# Fitting a nanobody to a chagasin domain

A tyrosine sits on a strand of the proteinase inhibitor I42 chagasin domain-containing protein from Cloacibacillus, offering its broad ring to an approaching binder. That protein is our target, and the binder is a 116-residue nanobody. Every structure and outcome here is computed, and nothing has been measured in a lab.

Target sequence: MYRFIVALCALTLLFSAGRAQAERRHAMVMPFPVTEATDIRYLEAETFLNDDFEISLAANPSTGYTWIDYDGLPTAISFVSRTYDPPAAAMPGAEGRERLRYHANATGHNHIILKYARPWEGKPAAYAVCCVYVKLPSQL

Starting nanobody: EVQLVESGGGLVQPGRSLTLSCAASGFDENMYAYGWYRQAPGKQRELVAAIFHEYTIVADSVKGRFTISRDNAKNSIYLQMNSLRPEDTALYYCAAFDYDTPPAYWGQGTQVTVSS

Predicted starting complex, target first:
Amino acid sequence: MYRFIVALCALTLLFSAGRAQAERRHAMVMPFPVTEATDIRYLEAETFLNDDFEISLAANPSTGYTWIDYDGLPTAISFVSRTYDPPAAAMPGAEGRERLRYHANATGHNHIILKYARPWEGKPAAYAVCCVYVKLPSQL
Amino acid sequence: EVQLVESGGGLVQPGRSLTLSCAASGFDENMYAYGWYRQAPGKQRELVAAIFHEYTIVADSVKGRFTISRDNAKNSIYLQMNSLRPEDTALYYCAAFDYDTPPAYWGQGTQVTVSS
């Protein structure tokens, strides 16, 4: 029993460290909750100069809602593409993922603010704030 | 541990201004943002404005009329409401955000009534 407890703790630490490193290259996935109040989610991400990165957000485009820019992108970040991945199970009302791909043009701290809204309506259901740190690749 | 206390609500005429204040006590270093929400009778609670370090979000319905600000020395968050309209009538709540979740802490609310 004691041997298994020690091994589990060590294994858990190794998985956590590896997962954390992998997440630093991509923005975190933000779930879309069903709430009574407008949701705001905050993400931190790191990427390298001249890399592409993605923000993956829960979405259901059959409702007319999509993730759109709140007030434009900083000049250090360019929009590349948008894709939609439907849910694995085709159930009514099931959410898929909107993947927004960007390109890092300059180093520094930047933010991307998105709103989940119908383009013809002024009331978003959610906001996503992604703080992106663009850095130089380390020299090996 | 975090307490949020709103003040500054009241009855005002259309076109006038109000400043709402939110005193935050028991500040947690995991709190990364603050916001103002409002709820009119029979409606869902909606975001009015939020502040994240050096940047802000303001809802389209109040953009150009409302401004959020923060005074770190006083641990206070403010909502400046200009050019008030009857449709701004609502119960206004201060909220605090931590990582990974929607607002984790709410104040009790302060009533704003704009009567024509």

Numbering runs sequentially along each chain, without an antibody scheme. That tyrosine is the target's Tyr42, and the nanobody meets it with Tyr32, Phe52 and Tyr99, from its binding loops CDR1, CDR2 and CDR3. The framework lies against the target's Ala37, Thr38 and Ile40. Each mutant is built on the current lead, initially the starting nanobody, and compared with it.

## 1. Y32T/D100M

Is Y32T/D100M predicted to be the better binder? No, it is predicted to be far worse. In the lead, Tyr32 rests on the target's Tyr42 and Asp100 grazes its Arg41, but the mutant cannot be placed reliably. Losing either the ring or the negative charge could be responsible.

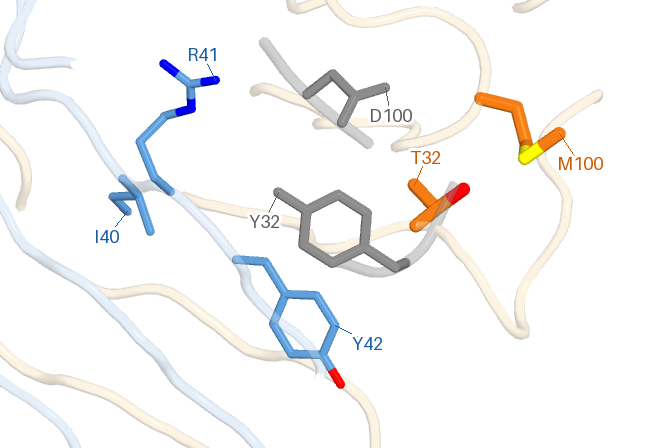
Y32T/D100M overlaid on the lead's pose near target Ile40, Arg41 and Tyr42, with old side chains gray, new ones orange and target residues blue. Throughout, dashed lines are the polar contacts of just the one model drawn; only those that persist from model to model count as bonds in the text.

## 2. Y99K/T101W

What does Y99K/T101W do to binding strength? In the prediction, very little, so the lead stays. Position 99 trades packing on the target's Tyr42 for a faint contact with its Glu44. Trp101 brushes target Met30, and the binder's Gln44 gains a hydrogen bond to the backbone of target Thr35. Losses and gains may cancel.

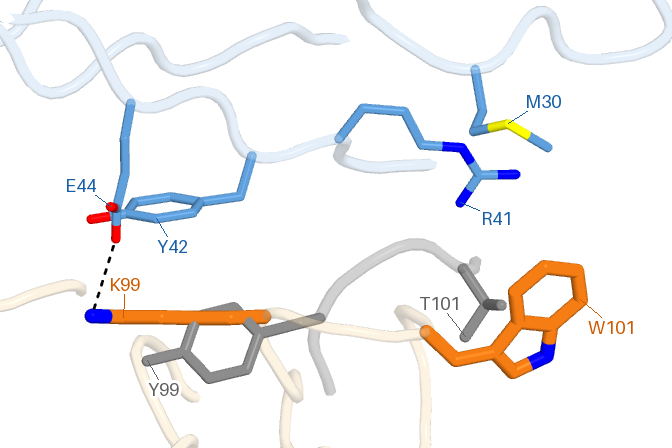
Y99K/T101W beside target Met30, Arg41, Tyr42 and Glu44.

## 3. T101L

Is T101L a gain, a loss or a wash? A predicted loss. Thr101 has no lasting contact with the target, and the leucine mutant has no dependable pose, so the contacts leave this unexplained.

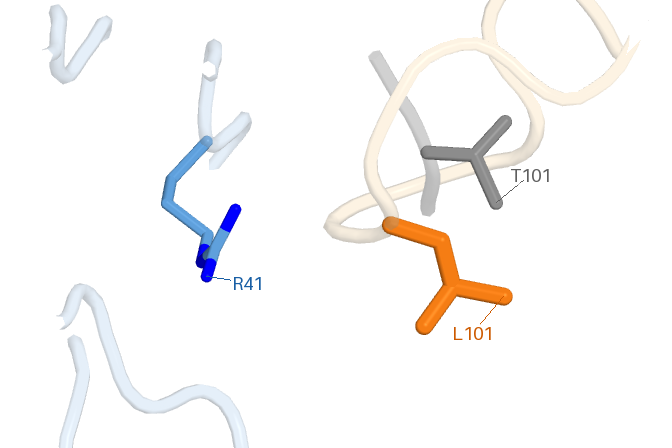
T101L near target Arg41.

## 4. F52M/Y55S

How would the binder fare carrying F52M/Y55S? Likely far worse than the current lead. Phe52 lies against the target's Tyr42 and Val129, and Tyr55 against its His111. With a flexible methionine and a small serine, no convincing complex emerges, perhaps because CDR2 loses too much shaped, nonpolar surface.

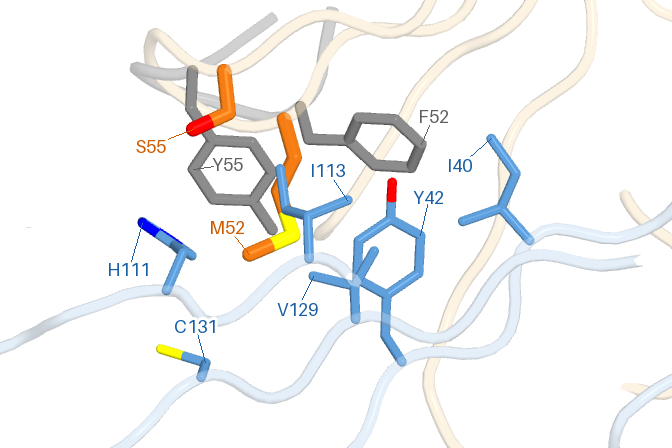
F52M/Y55S among target Ile40, Tyr42, His111, Ile113 and Val129.

## 5. F52H/F97Y

How does F52H/F97Y stack up against the current lead? Behind it in predicted binding. His52 keeps target Tyr42 and hydrogen-bonds to target His111, but gives up Val129. Tyr97 retains the contact with target Ile40 and also reaches Tyr42. Both changes add polarity to a largely hydrophobic patch, which may cost more than the new contacts return.

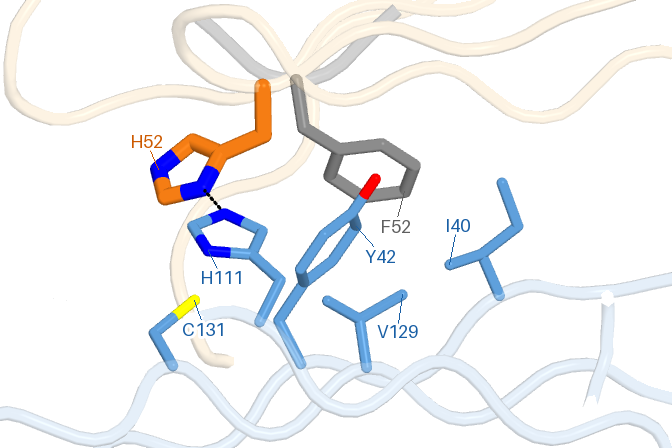
F52H with target Ile40, Tyr42, His111 and Val129.

## 6. F52W/F97V

Is F52W/F97V expected to bind better? No, far worse, and its placement is uncertain. Tryptophan may crowd the space Phe52 fills by the target's Tyr42 and Val129, while valine may fall short of target Ile40, which Phe97 reaches.

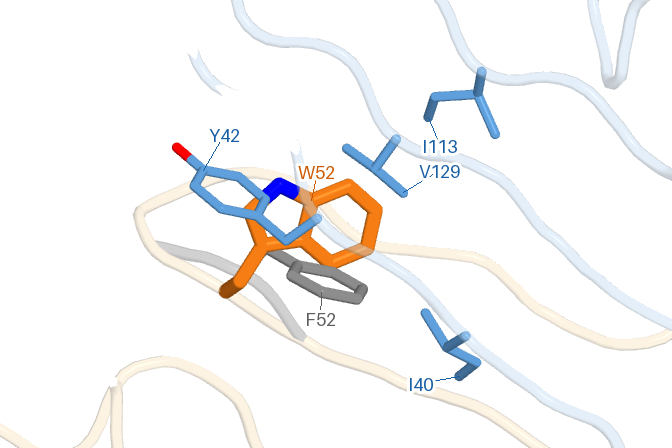
F52W overlaid on the lead's pose, with target Ile40, Tyr42, Ile113 and Val129.

## 7. I57Y/Y99R

What is the impact of I57Y/Y99R? Predicted binding strength decreases. Ile57 nestles among the target's Tyr70, Ile113 and Tyr127, and Tyr99 leans on its Tyr42, whereas the mutant has no trustworthy pose. A positive charge at 99 is tolerated in mutant 2, so suspicion falls more on the bulky Tyr57.

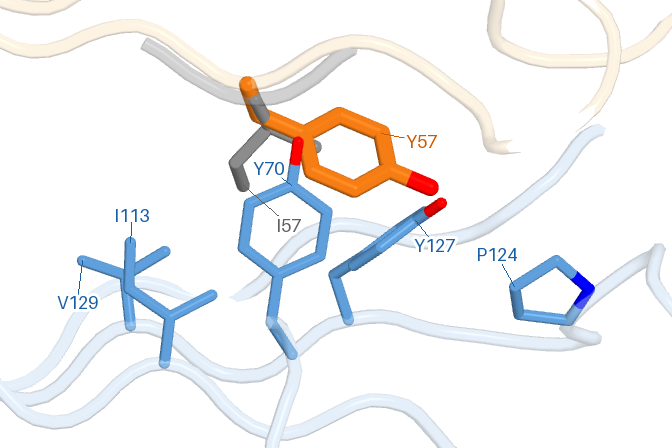
I57Y overlaid on the lead's pose, with target Tyr70, Ile113, Tyr127 and Val129.

## 8. Y32I/Y55V

Gain, loss or wash for Y32I/Y55V? A predicted gain, and this becomes the current lead. Ile32 still meets the target's Tyr42 and Val55 its His111, while the binder's Arg45 adds a backbone-to-backbone hydrogen bond with target Thr38. Compact hydrophobic side chains may let the nanobody seat more closely, though neither change is tested alone.

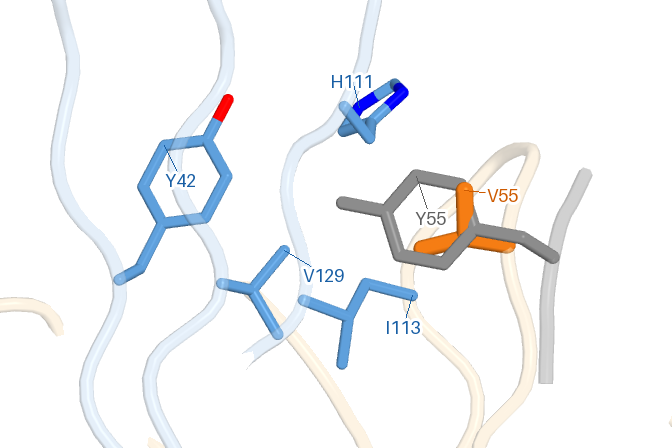
Y55V beside target Tyr42, His111, Ile113 and Val129.

## 9. F97L

How would the new lead fare with F97L? Likely about the same, so the change is not kept. Leucine covers target Ile40 as phenylalanine does, and the binder's Glu46 adds packing against target Lys123. The Ile40 contact apparently needs no aromatic ring.

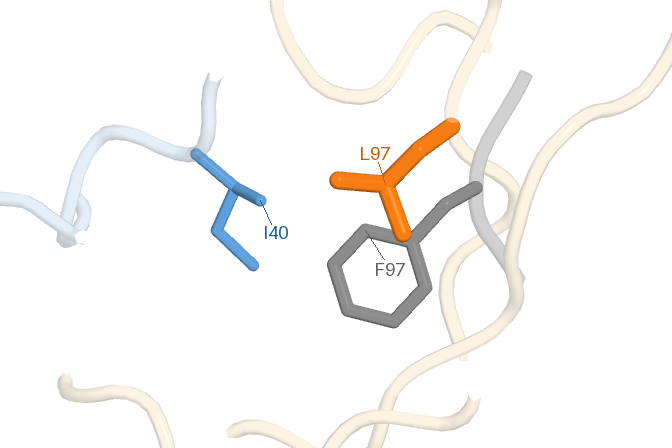
F97L next to target Ile40.

## 10. E54G/I57F

Where does E54G/I57F stand against the current lead? Far behind in the prediction. Glu54 rests on target His111 and Ile57 on the patch around target Ile113, but the mutant finds no clear seat. A ring at 57 is again suspect, although removing the side chain at 54 could also hurt.

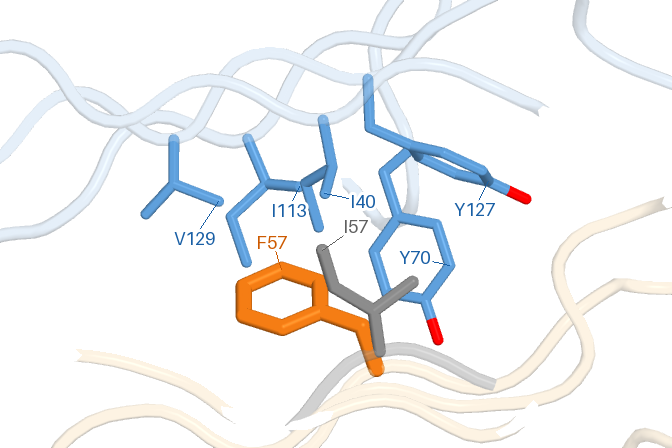
I57F overlaid on the lead's pose, with target Tyr70, Ile113, Tyr127 and Val129.

## 11. A33G/D98G

Is A33G/D98G predicted to be the better binder? Yes, and both changes carry forward. Neither position holds a steady target contact before or after. Nearby, however, the binder's Asp100 gains a backbone-to-backbone hydrogen bond with target Tyr42 and packs against target Leu43. Glycine allows backbone shapes that other residues resist, which may help CDR3 lie along this strand.

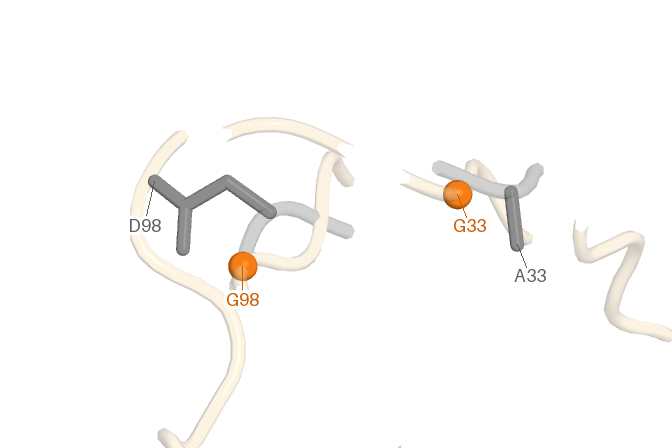
A33G/D98G, with no target residue close enough to draw.

## 12. Y99V/P102N

How does Y99V/P102N affect binding strength? It is predicted to drop. Tyr99 spans the target's Tyr42 and Glu44, while Val99 holds neither. Pro102 sits against target Arg41, while Asn102 only skims target Asp39 and Ile40. The pose shifts and the binder's Asp100 loses its new contacts, suggesting that this stretch of CDR3 works as a unit.

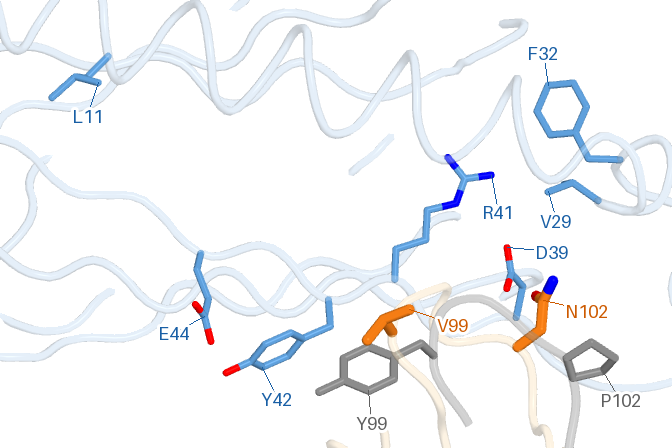
Y99V/P102N with target residues including Asp39, Arg41, Tyr42 and Glu44.

## 13. A50L/D100F

Does A50L/D100F gain, lose or break even? It loses heavily in the prediction, with no reliable pose. The lead's Asp100 forms a salt bridge with target Arg41, which phenylalanine cannot replace. Ala50 just reaches target Ile40, and there may be no room there for leucine.

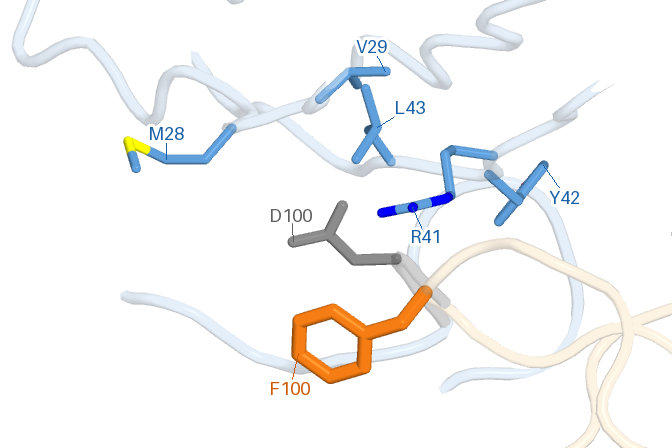
D100F overlaid on the lead's pose, near target Arg41, Tyr42 and Leu43.

## 14. F97L

How would F97L fare now that the lead carries Gly33 and Gly98? Likely better, and it becomes the current lead. Leu97 keeps the contact with target Ile40, but its neighbours rearrange. Gly98 takes over from Asp100 in bonding to the backbone of target Tyr42, Asp100 leaves target Leu43, and Thr101 packs against and hydrogen-bonds to target Asp39. The same change is neutral in mutant 9, so a more flexible loop may be needed to exploit the smaller side chain.

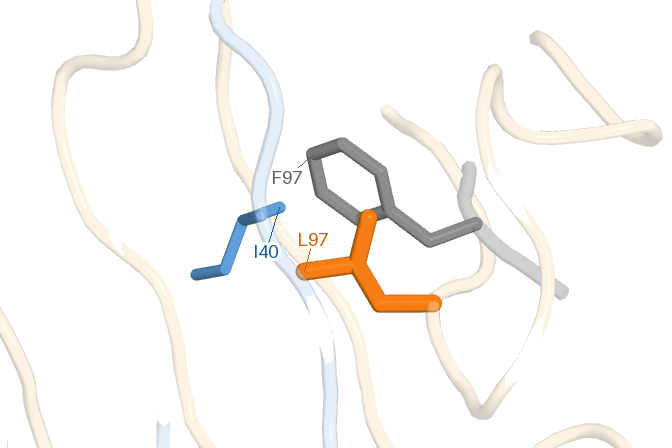
F97L beside target Ile40.

## 15. N30I/I57Y

How does N30I/I57Y compare with the current lead? Its predicted binding is far behind, and its pose is unresolved. Asn30 has no persistent target contact, whereas Ile57 touches the target's Tyr70, Ile113, Tyr127 and Val129. Crowding at 57 is the likelier cause, though a ring there is never tested alone.

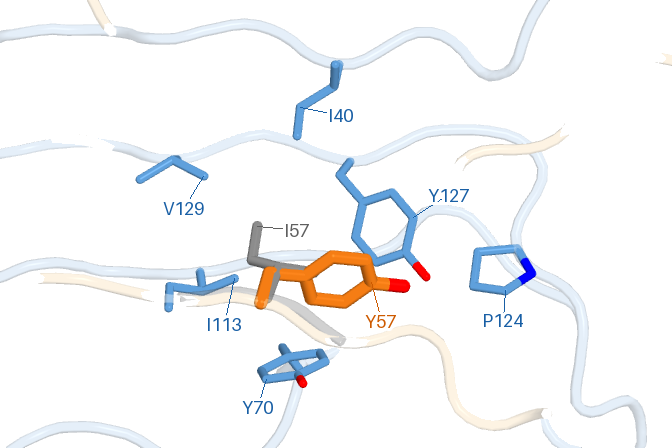
I57Y overlaid on the lead's pose, among target Ile40, Tyr70, Ile113, Tyr127 and Val129.

## 16. G98S

Is G98S expected to improve binding? No, it is predicted to be worse. Ser98 loses glycine's backbone hydrogen bond with target Tyr42, and Thr101 lets go of the target's Asp39 and Arg41. A new contact between binder Lys63 and target Tyr70 does not compensate. Even a small side chain seems to disfavor this loop shape.

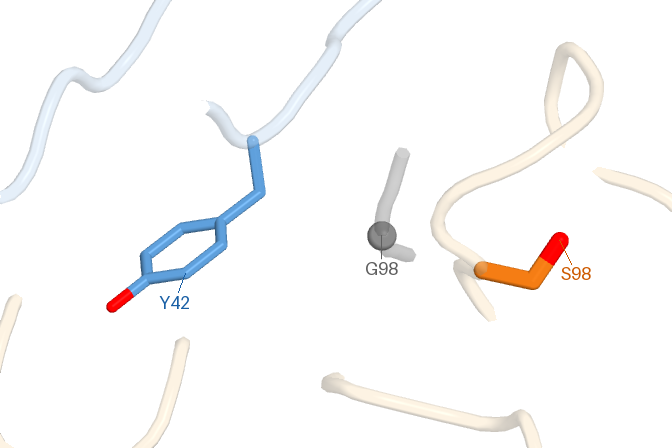
G98S near target Tyr42.

## The overall best

Mutant 14, carrying Y32I/A33G/Y55V/F97L/D98G, ranks highest. It is predicted to bind far better than the start, and its interface is modelled with confidence.

Its sequence: EVQLVESGGGLVQPGRSLTLSCAASGFDENMIGYGWYRQAPGKQRELVAAIFHEVTIVADSVKGRFTISRDNAKNSIYLQMNSLRPEDTALYYCAALGYDTPPAYWGQGTQVTVSS

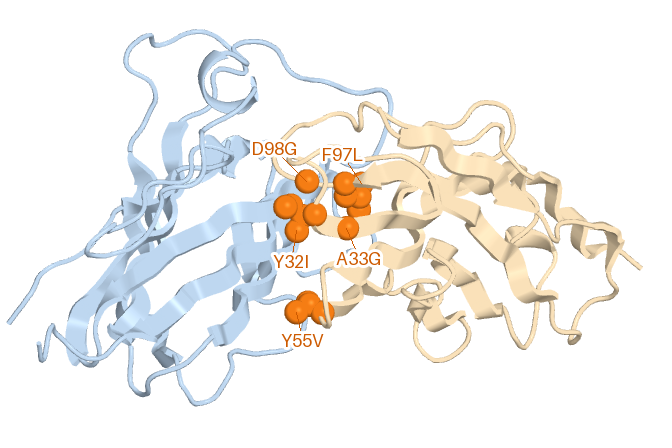
The whole complex, with the target pale blue, the binder pale orange and side chains that differ from the start as orange spheres.

## What this target wants

The predictions favor moderately sized hydrophobic side chains across the target's strands: Ile32 on its Tyr42, Val55 on its His111 and Ile113, Leu97 on its Ile40, and Ile57 among its Tyr70, Ile113, Tyr127 and Val129. The binder keeps rings at Phe52, against target Ile40, Tyr42 and Val129, and at Tyr99, against target Arg25, Tyr42 and Glu44.

They also favor a CDR3 that pairs with the backbone of target Tyr42, with glycine at 98 and Thr101 hydrogen-bonding to target Asp39. The framework adds hydrogen bonds from Tyr37, Arg45 and Leu47 to target Thr38, plus salt bridges from Glu46 and Asp60 to target Lys123 and Lys115, though no mutant changes these positions.

The clearest things to avoid in the binder are serine at 98 and leucine at 101, each tested alone. Paired changes also argue against rings at 57, replacing Phe52, and hydrophobic residues in place of Asp100. A change predicted to be neutral, however, deserves another look once its neighbours have changed.